# Antibody Fv mutants against a bacterial DNA methyltransferase

Target, a bacterial DNA methyltransferase (possibly a single domain): MDQEKTIGFSELVRSAVKRIPRGRVATYGQIAKLAGNPRAARGVVWILHSSSGKHGLPWHRVINSRGVIALKPGTGLEEQVMRLVDEGVRVEPGGRVDLKKYQWAD

Starting Fv, numbered sequentially along each chain: VH: EVKLVESGGGLVKPGGSLKLSCAASGFPGGILLTSWVRQTPEKRLEWVVSIISRNYTFYLDSVKGRFTVSRDNARNILYLQMTSLRSEDTAMYFCARVISKLSSSGYSTLVWGAGTSVTVSS VL: DVLMTQTPLSLPVSLGDQASISCRSSQTDLIEIDDNDVDWFLQKPGQSPKLLIYKNSKPSSGVPDRFSGSGSGTDFTLKISRVEAEDLGVYYCFQASVLTFTFGGGTKLEIK

Co-folded model of the target and the binder:
Amino acid sequence: MDQEKTIGFSELVRSAVKRIPRGRVATYGQIAKLAGNPRAARGVVWILHSSSGKHGLPWHRVINSRGVIALKPGTGLEEQVMRLVDEGVRVEPGGRVDLKKYQWAD
Amino acid sequence: EVKLVESGGGLVKPGGSLKLSCAASGFPGGILLTSWVRQTPEKRLEWVVSIISRNYTFYLDSVKGRFTVSRDNARNILYLQMTSLRSEDTAMYFCARVISKLSSSGYSTLVWGAGTSVTVSS
Amino acid sequence: DVLMTQTPLSLPVSLGDQASISCRSSQTDLIEIDDNDVDWFLQKPGQSPKLLIYKNSKPSSGVPDRFSGSGSGTDFTLKISRVEAEDLGVYYCFQASVLTFTFGGGTKLEIK
Repeated sequence: MDQEKTIGFSELVRSAVKRIPRGRVATYGQIAKLAGNPRAARGVVWILHSSSGKHGLPWHRVINSRGVIALKPGTGLEEQVMRLVDEGVRVEPGGRVDLKKYQWAD
Repeated sequence: EVKLVESGGGLVKPGGSLKLSCAASGFPGGILLTSWVRQTPEKRLEWVVSIISRNYTFYLDSVKGRFTVSRDNARNILYLQMTSLRSEDTAMYFCARVISKLSSSGYSTLVWGAGTSVTVSS
Repeated sequence: DVLMTQTPLSLPVSLGDQASISCRSSQTDLIEIDDNDVDWFLQKPGQSPKLLIYKNSKPSSGVPDRFSGSGSGTDFTLKISRVEAEDLGVYYCFQASVLTFTFGGGTKLEIK
């Protein structure tokens, strides 16, 4: 049931994520909404974890609705932080990014 | 086998300086979060500083401006330069690193050294 | 700004007793997408802390069945069903879901 929606949803998620500008971030919920299912933020997380490397996606630009990097140490957190910093995005010690300053205005 | 060995601890007076070293071996390559954690005489564990590759660092507020972490990547050694030491900095200092043990689950494990003792006393 | 509030700070027991240690996380920023992951460590005298329970409830290799972890959200518990002498020491809860590490204040498990 949910897998059928995820197939079309997956491609829309990847398309939305590719549009996030360098130096900006989007929330998982924002991407889910852009992909036509605003309730599917957890699905966005899964899609990015499973397919970003294969599709060269700027997955590092997606964070949670509180502006926090949700990855854990040793699972991609370090790479996400360094990619954001390289793009001029300030990351605070708690993994927080100021959404007022950096959130993509889609 | 992964291993972390801390050294450089000792007895210093308030206002003094020490430089701690952490030699790492057996770790996989790549970007790894590496930290100093200290244990007070009251047995509280307190995070002090973390570093990611390329010297992106995060400090406990009470040590900012007094402690500096650095890394010698060629030797795989992490340093903690401590200055303006206070009595409340007295602790066993551990070097800690996070590695992925269960990659399919996305979970990471904190690996510790045996620690090096720092005593700040008149 | 994350705190791990661990209770009790001291837990005197007789051998064979049940023991229960609680830990509460102030971290609510991650719950939208993922749960808090809390680990439990035991530190015996003269040793570094050793992992007992990871990801809230999963035992580390070689950990006896008398240790169990439970909890989700912000409230977590470590239980020892029947305390043995080798279980004595200081227990810590720990969270590493962000760039910093946060430890509970510790619980000293000791004989009455």

All structures and binding outcomes here were computed, and none has been tested by experiment.

## CDR-L1, CDR-H1 and the CDR3 loops

The first mutant combined VH Y107W + VL D37F. VH Tyr107 had grazed target Thr75, and VL Asp37 had formed a salt bridge with target Lys72. All told, the mutant was predicted to bind more weakly than the starting design, which remained the running best. VH Trp107 packed on that lysine, but VL Phe37 scarcely reached it. The added packing probably did not repay the lost charge pair.

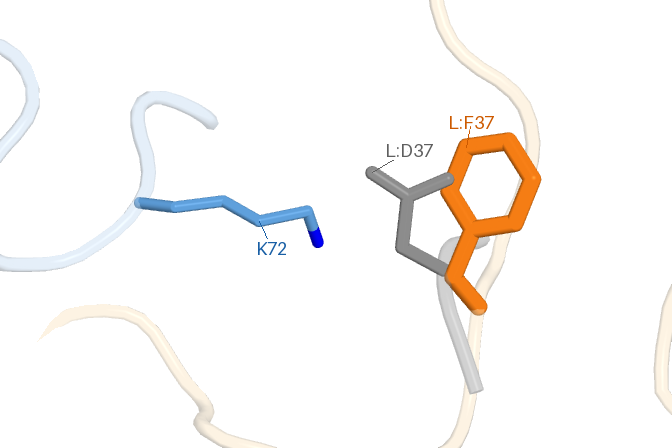
VL D37F beside target Lys72, with the old side chain gray, the new one orange and target residues blue. Dashes in these pictures mark polar contacts in a single prediction; the description keeps to bonds found in a majority of the models.

In VH L33Y + VL L99F, the VH leucine had rested on target Pro73 and Glu78, and the VL leucine on target Leu77, Val81, Pro93 and Gly95. Owing to these mutations, the modelled complex weakened greatly. No reliable binding arrangement emerged, so crowding by either ring remained conjecture.

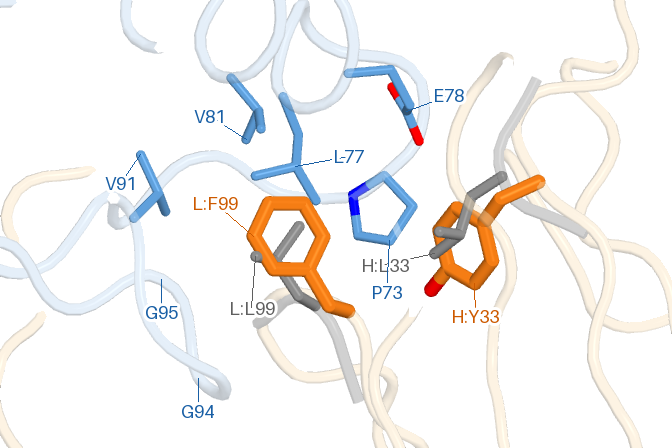
VL L99F and VH L33Y near target Pro73, Leu77, Glu78 and Val81.

VL E32P + L99Y changed the same VL leucine along with VL Glu32, which had hydrogen-bonded to target Ser65 and, through its backbone, to target Arg42. Against the target, this mutant was a far worse predicted binder than the running best. It too could not be placed with confidence. Proline restricts the backbone and lacks an amide hydrogen, which may have disturbed CDR-L1, although the tyrosine could equally have been responsible.

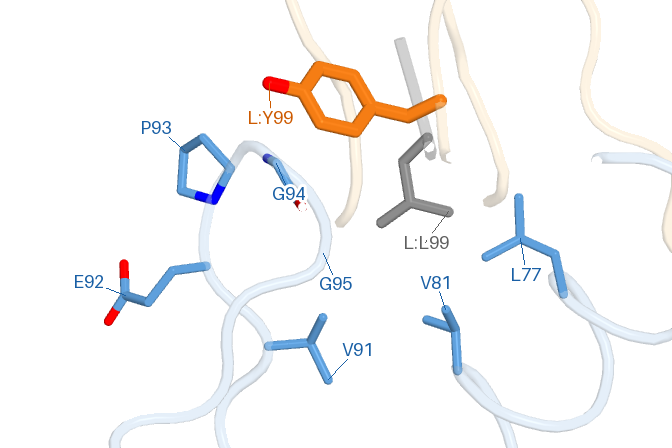
VL L99Y near target Leu77, Val81, Pro93 and Gly95.

VH S108G + VL V98F replaced a serine hydrogen-bonded to the backbone of target Pro73 and a valine lying against target Gly94. All told, the mutant was predicted to bind more strongly, and it became the running best. VH Gly108 made only glancing contact, whereas VL Phe98 spread across target Leu77, Val81, Val91, Gly94 and Gly95. Filling this hydrophobic patch plausibly outweighed the loss of hydrogen bonds at VH 108, VH Leu33 and VL Asp29, although neither mutation was tested alone.

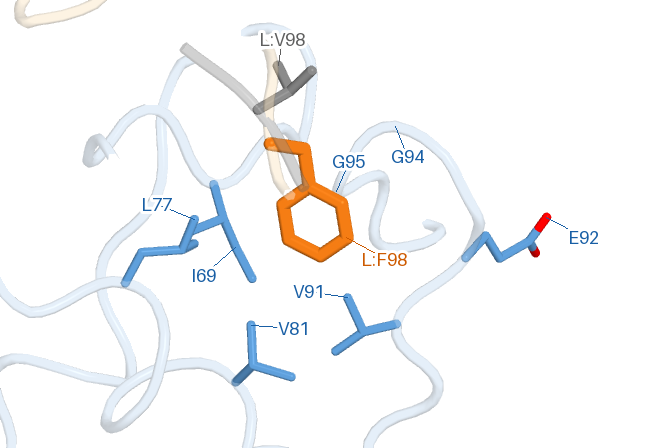
VL V98F among target Leu77, Val81, Val91, Gly94 and Gly95.

## CDR-L1, CDR-H1 and CDR-H3

VL D29L + D35T removed aspartates that had made, respectively, a salt bridge with target Arg66 and a backbone hydrogen bond to target Lys72. With these mutations the modelled complex weakened. Neither replacement kept a stable contact, suggesting that this basic surface preferred acidic partners.

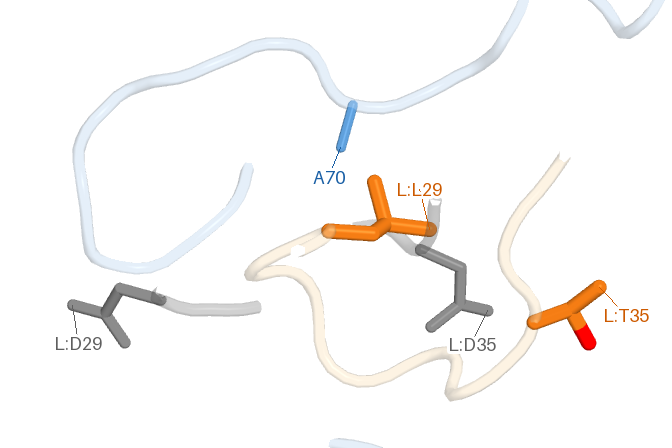
VL D35T and D29L near target Ala70, with the old binder overlaid on the new pose.

VH L33F + VL D29Y put rings in place of the leucine on target Pro73 and Glu78 and the aspartate paired with target Arg66. The mutant was a much worse predicted binder than the running best. VH Phe33 retained only target Glu78, VL Tyr29 merely brushed the arginine, and VH Ile31 left target Glu78 and Met82. Disturbed CDR-H1 packing and the missing salt bridge probably both contributed.

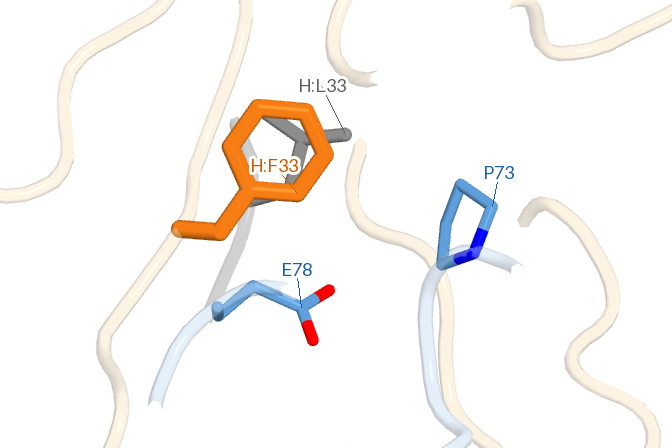
VH L33F beside target Pro73 and Glu78.

VH S100P + G108E altered a serine that had skimmed target Gly74 and a glycine lying loosely along target Pro73 to Thr75. Overall, computed binding was weaker. VH Pro100 packed on target Gly74, VH Glu108 packed on target Thr75, and CDR-L1 gained some contacts while losing others. The contacts did not explain the decline.

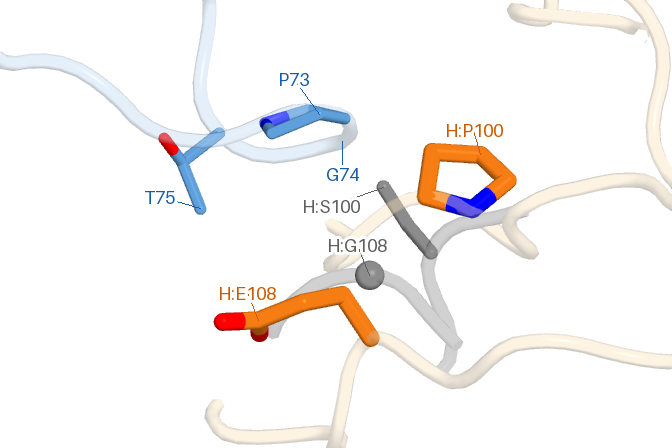
VH G108E and S100P along target Pro73, Gly74 and Thr75.

In VH G106S + VL D34E, the glycine had lightly touched target Gly74 and Thr75, and the aspartate had packed on target Ala70. Owing to this pair, the modelled complex strengthened, and both mutations entered the running best. VH Ser106 stayed marginal, but VL Glu34 hydrogen-bonded to target Asn64 and formed a salt bridge with target Arg66. Its extra methylene probably brought the carboxylate within reach, though a contribution from the serine could not be excluded.

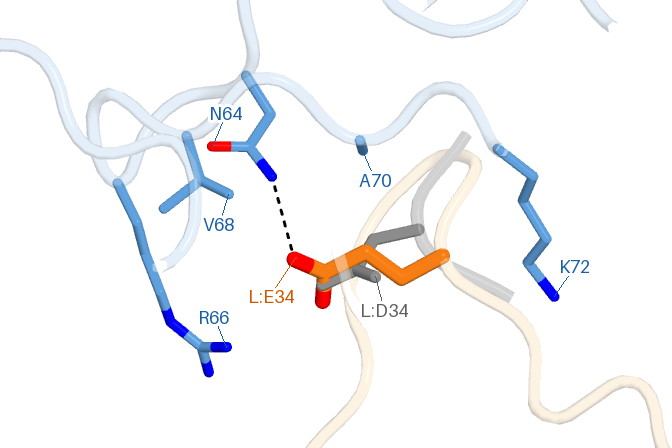
VL D34E near target Asn64, Arg66, Ala70 and Lys72.

## CDR-H2, CDR-L3 and neighbouring loops

VH I52L + S100L changed an isoleucine seated on target Glu78, Val81 and Met82 and a serine that by then hydrogen-bonded to the backbone of target Gly74. The mutant was a worse predicted binder than the running best. VH Leu52 kept the same partners, while VH Leu100, lacking a hydroxyl, only grazed the glycine. The lost hydrogen bond was the more visible explanation.

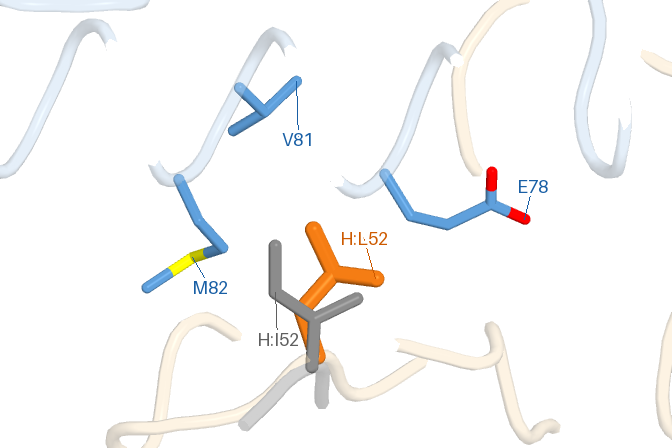
VH I52L against target Glu78, Val81 and Met82.

VH R54L + VL F98T replaced an arginine without lasting target contact and the phenylalanine covering the hydrophobic patch. All told, the mutant was predicted to bind far more weakly. VH Leu54 also found no partner, and VL Thr98 kept target Leu77, Gly94 and Gly95 but lost Val81 and Val91. Threonine was probably too small to span the patch.

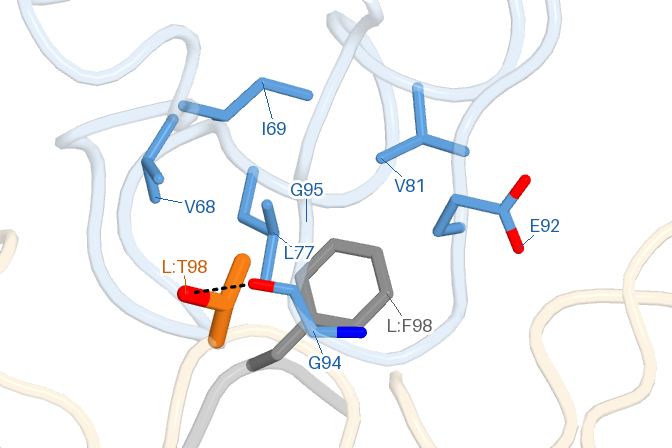
VL F98T near target Leu77, Val81, Gly94 and Gly95.

VH L33P + VL F98T paired the same mutation of the patch-covering phenylalanine with replacement of the leucine on target Pro73 and Glu78. With these mutations the modelled complex weakened severely. No dependable pose was obtained, perhaps because hydrophobic anchors on both chains had been shortened at once.

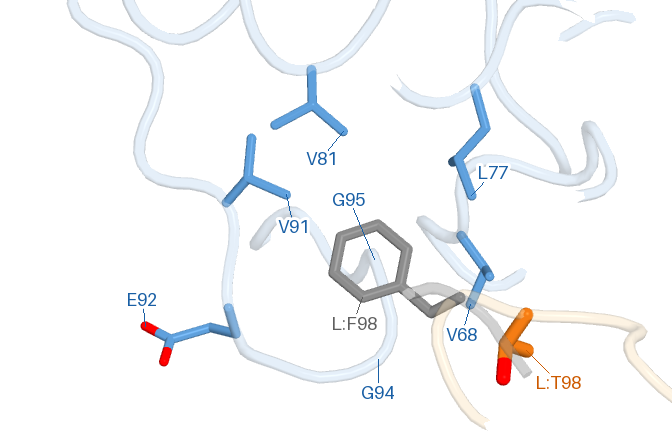
VL F98T with target Leu77, Val81, Val91 and Gly94.

In VL E32F + L99G, the glutamate had engaged target Arg42, Asn64 and Ser65, while the leucine now rested only on target Leu77. Against the target, this was a far worse predicted binder than the running best. VL Phe32 packed on target Arg42 without the former hydrogen bonds, VL Gly99 had no stable partner, and VL Glu34 lost its hydrogen bond to target Asn64. Both polar anchoring and hydrophobic cover appeared to suffer.

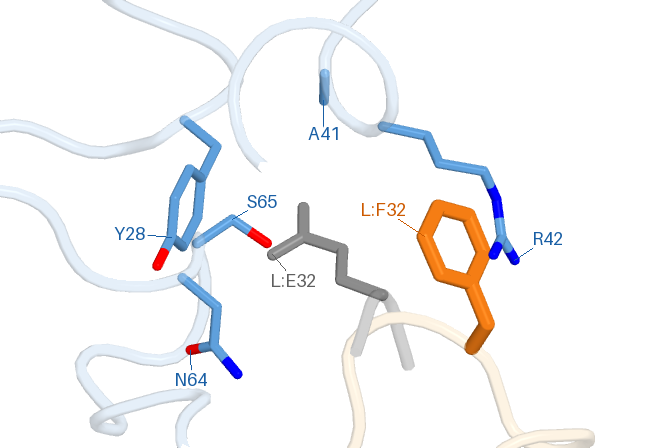
VL E32F near target Arg42, Asn64 and Ser65.

VH Y56W + VL E34T replaced the glutamate bonded to target Asn64 and Arg66 and a tyrosine that had lain on target Val81, Met82 and Val85 while hydrogen-bonding to the Val91 backbone. Overall, predicted binding was much weaker. VH Trp56 packed on those valines but lost the methionine and the hydrogen bond, and VL Thr34 made only faint contacts. A new salt bridge from VL Asp35 to target Arg42 apparently could not compensate.

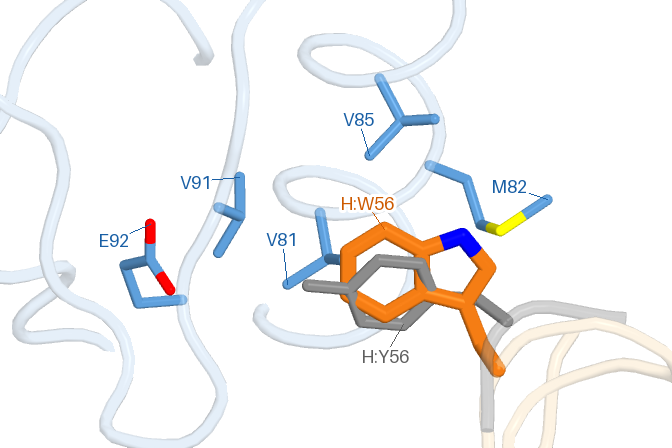
VH Y56W against target Val81, Met82, Val85 and Val91.

VH S53G + VL F98T changed a serine at the edge of target Met82 and, again, the phenylalanine on the hydrophobic patch. Owing to these mutations, the modelled complex weakened. VH Gly53 remained peripheral. VL Thr98 hydrogen-bonded to the backbone of target Gly94 but again missed target Val81 and Val91, suggesting that a polar contact could not replace the ring's coverage.

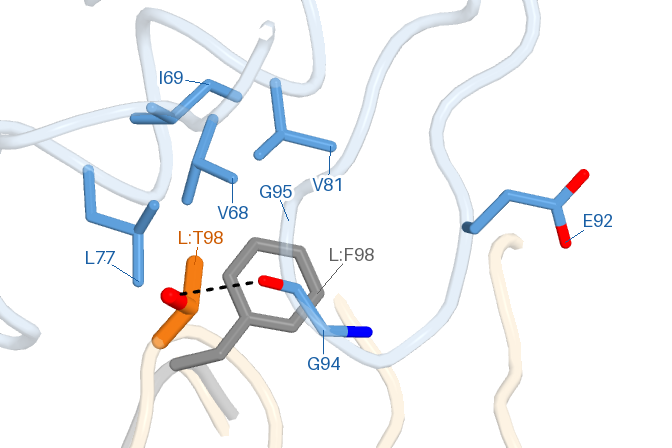
VL F98T beside target Leu77, Val81 and Gly94.

VH I52L + VL F98Q altered the isoleucine on target Glu78, Val81 and Met82 together with that phenylalanine. The mutant was a far worse predicted binder than the running best. VH Leu52 kept its partners, but VL Gln98 packed only on target Val68 and Gly94. The pose shifted, creating salt bridges elsewhere while loosening CDR-L1 from target Arg42, Asn64 and Arg66. A polar amide probably suited the patch poorly.

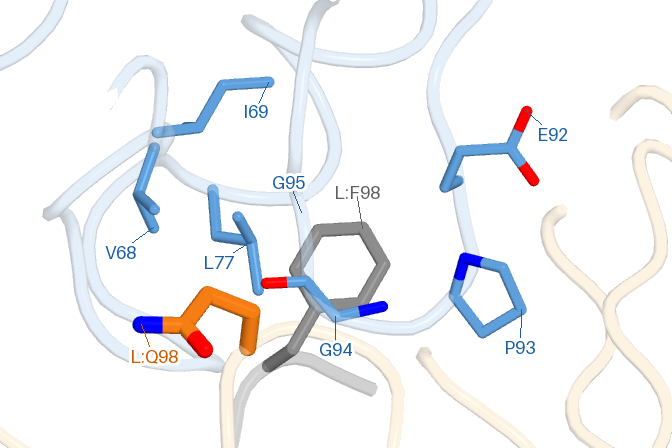
VL F98Q near target Val68, Leu77 and Gly94.

In VH Y107L + VL L99F, the tyrosine had grazed target Thr75 and the leucine had packed on target Leu77. All told, computed binding was weaker. VH Leu107 barely met target Gly74. VL Phe99 extended to target Glu78 and Val81, but VH Ile52 lost target Val81 and VH Phe58 lost target Pro93. The ring may have displaced its neighbours, offsetting its own gains.

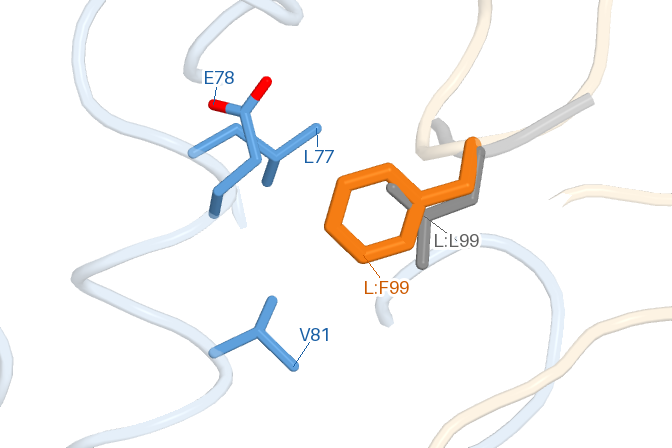
VL L99F against target Leu77, Glu78 and Val81.

VH I52W + R54G replaced the isoleucine on the target's Glu78 to Met82 helix face and the arginine that had no steady partner. With these mutations the modelled complex weakened greatly, and no credible pose was found. The indole may have been too large, or glycine may have loosened CDR-H2.

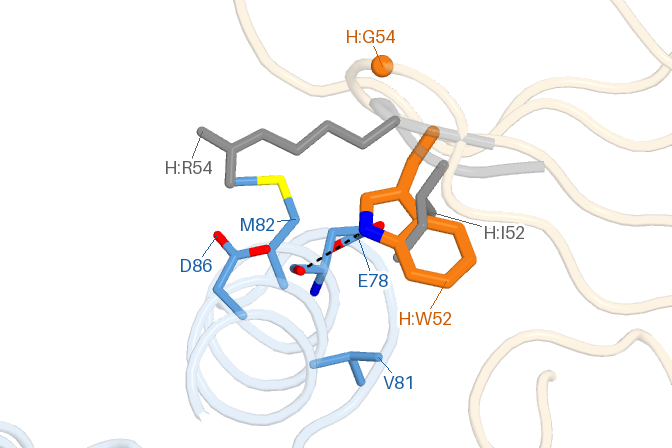
VH I52W and R54G near target Glu78, Val81, Met82 and Asp86.

## The interface as a whole

The best design carried VH G106S + S108G and VL D34E + V98F. It was predicted to bind far better than the starting Fv, with moderate confidence in the modelled interface.

Final Fv: VH: EVKLVESGGGLVKPGGSLKLSCAASGFPGGILLTSWVRQTPEKRLEWVVSIISRNYTFYLDSVKGRFTVSRDNARNILYLQMTSLRSEDTAMYFCARVISKLSSSSYGTLVWGAGTSVTVSS VL: DVLMTQTPLSLPVSLGDQASISCRSSQTDLIEIEDNDVDWFLQKPGQSPKLLIYKNSKPSSGVPDRFSGSGSGTDFTLKISRVEAEDLGVYYCFQASFLTFTFGGGTKLEIK

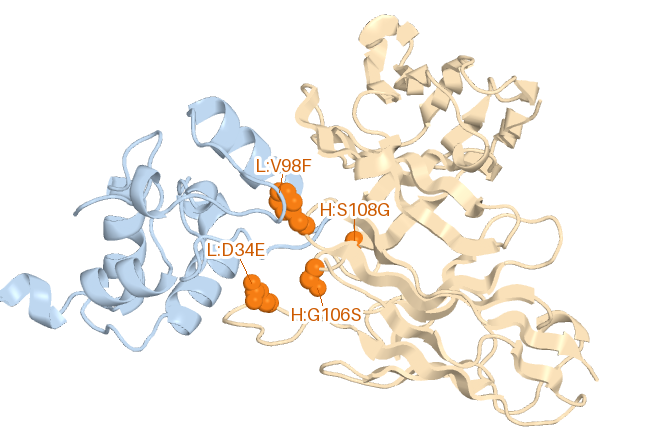
The final complex, with the target pale blue, the binder pale orange and side chains that differ from the start as orange spheres.

Because mutations came in pairs, preferences at single positions were inferred. The predictions favored an aromatic ring at VL 98, covering target Leu77, Val81, Val91 and the adjacent glycines. Around it they favored medium-sized aliphatic residues: VL Leu99 on target Leu77, VH Leu33 on target Pro73 and Glu78, and VH Ile52 on the helix bearing target Val81 and Met82. VH Tyr56 and Ser100 supplied hydroxyls for the backbones of target Val91 and Gly74.

On the polar side, the predictions favored an acidic CDR-L1, with VL Asp29 and Glu34 at target Arg66, VL Asp35 and Asp37 at target Lys72, and VL Glu32 at target Arg42 and Ser65. They argued against neutralizing these acids, placing a small or polar residue at VL 98, adding rings at VH 33, VH 52 or VL 99, and introducing proline into the contacting loops.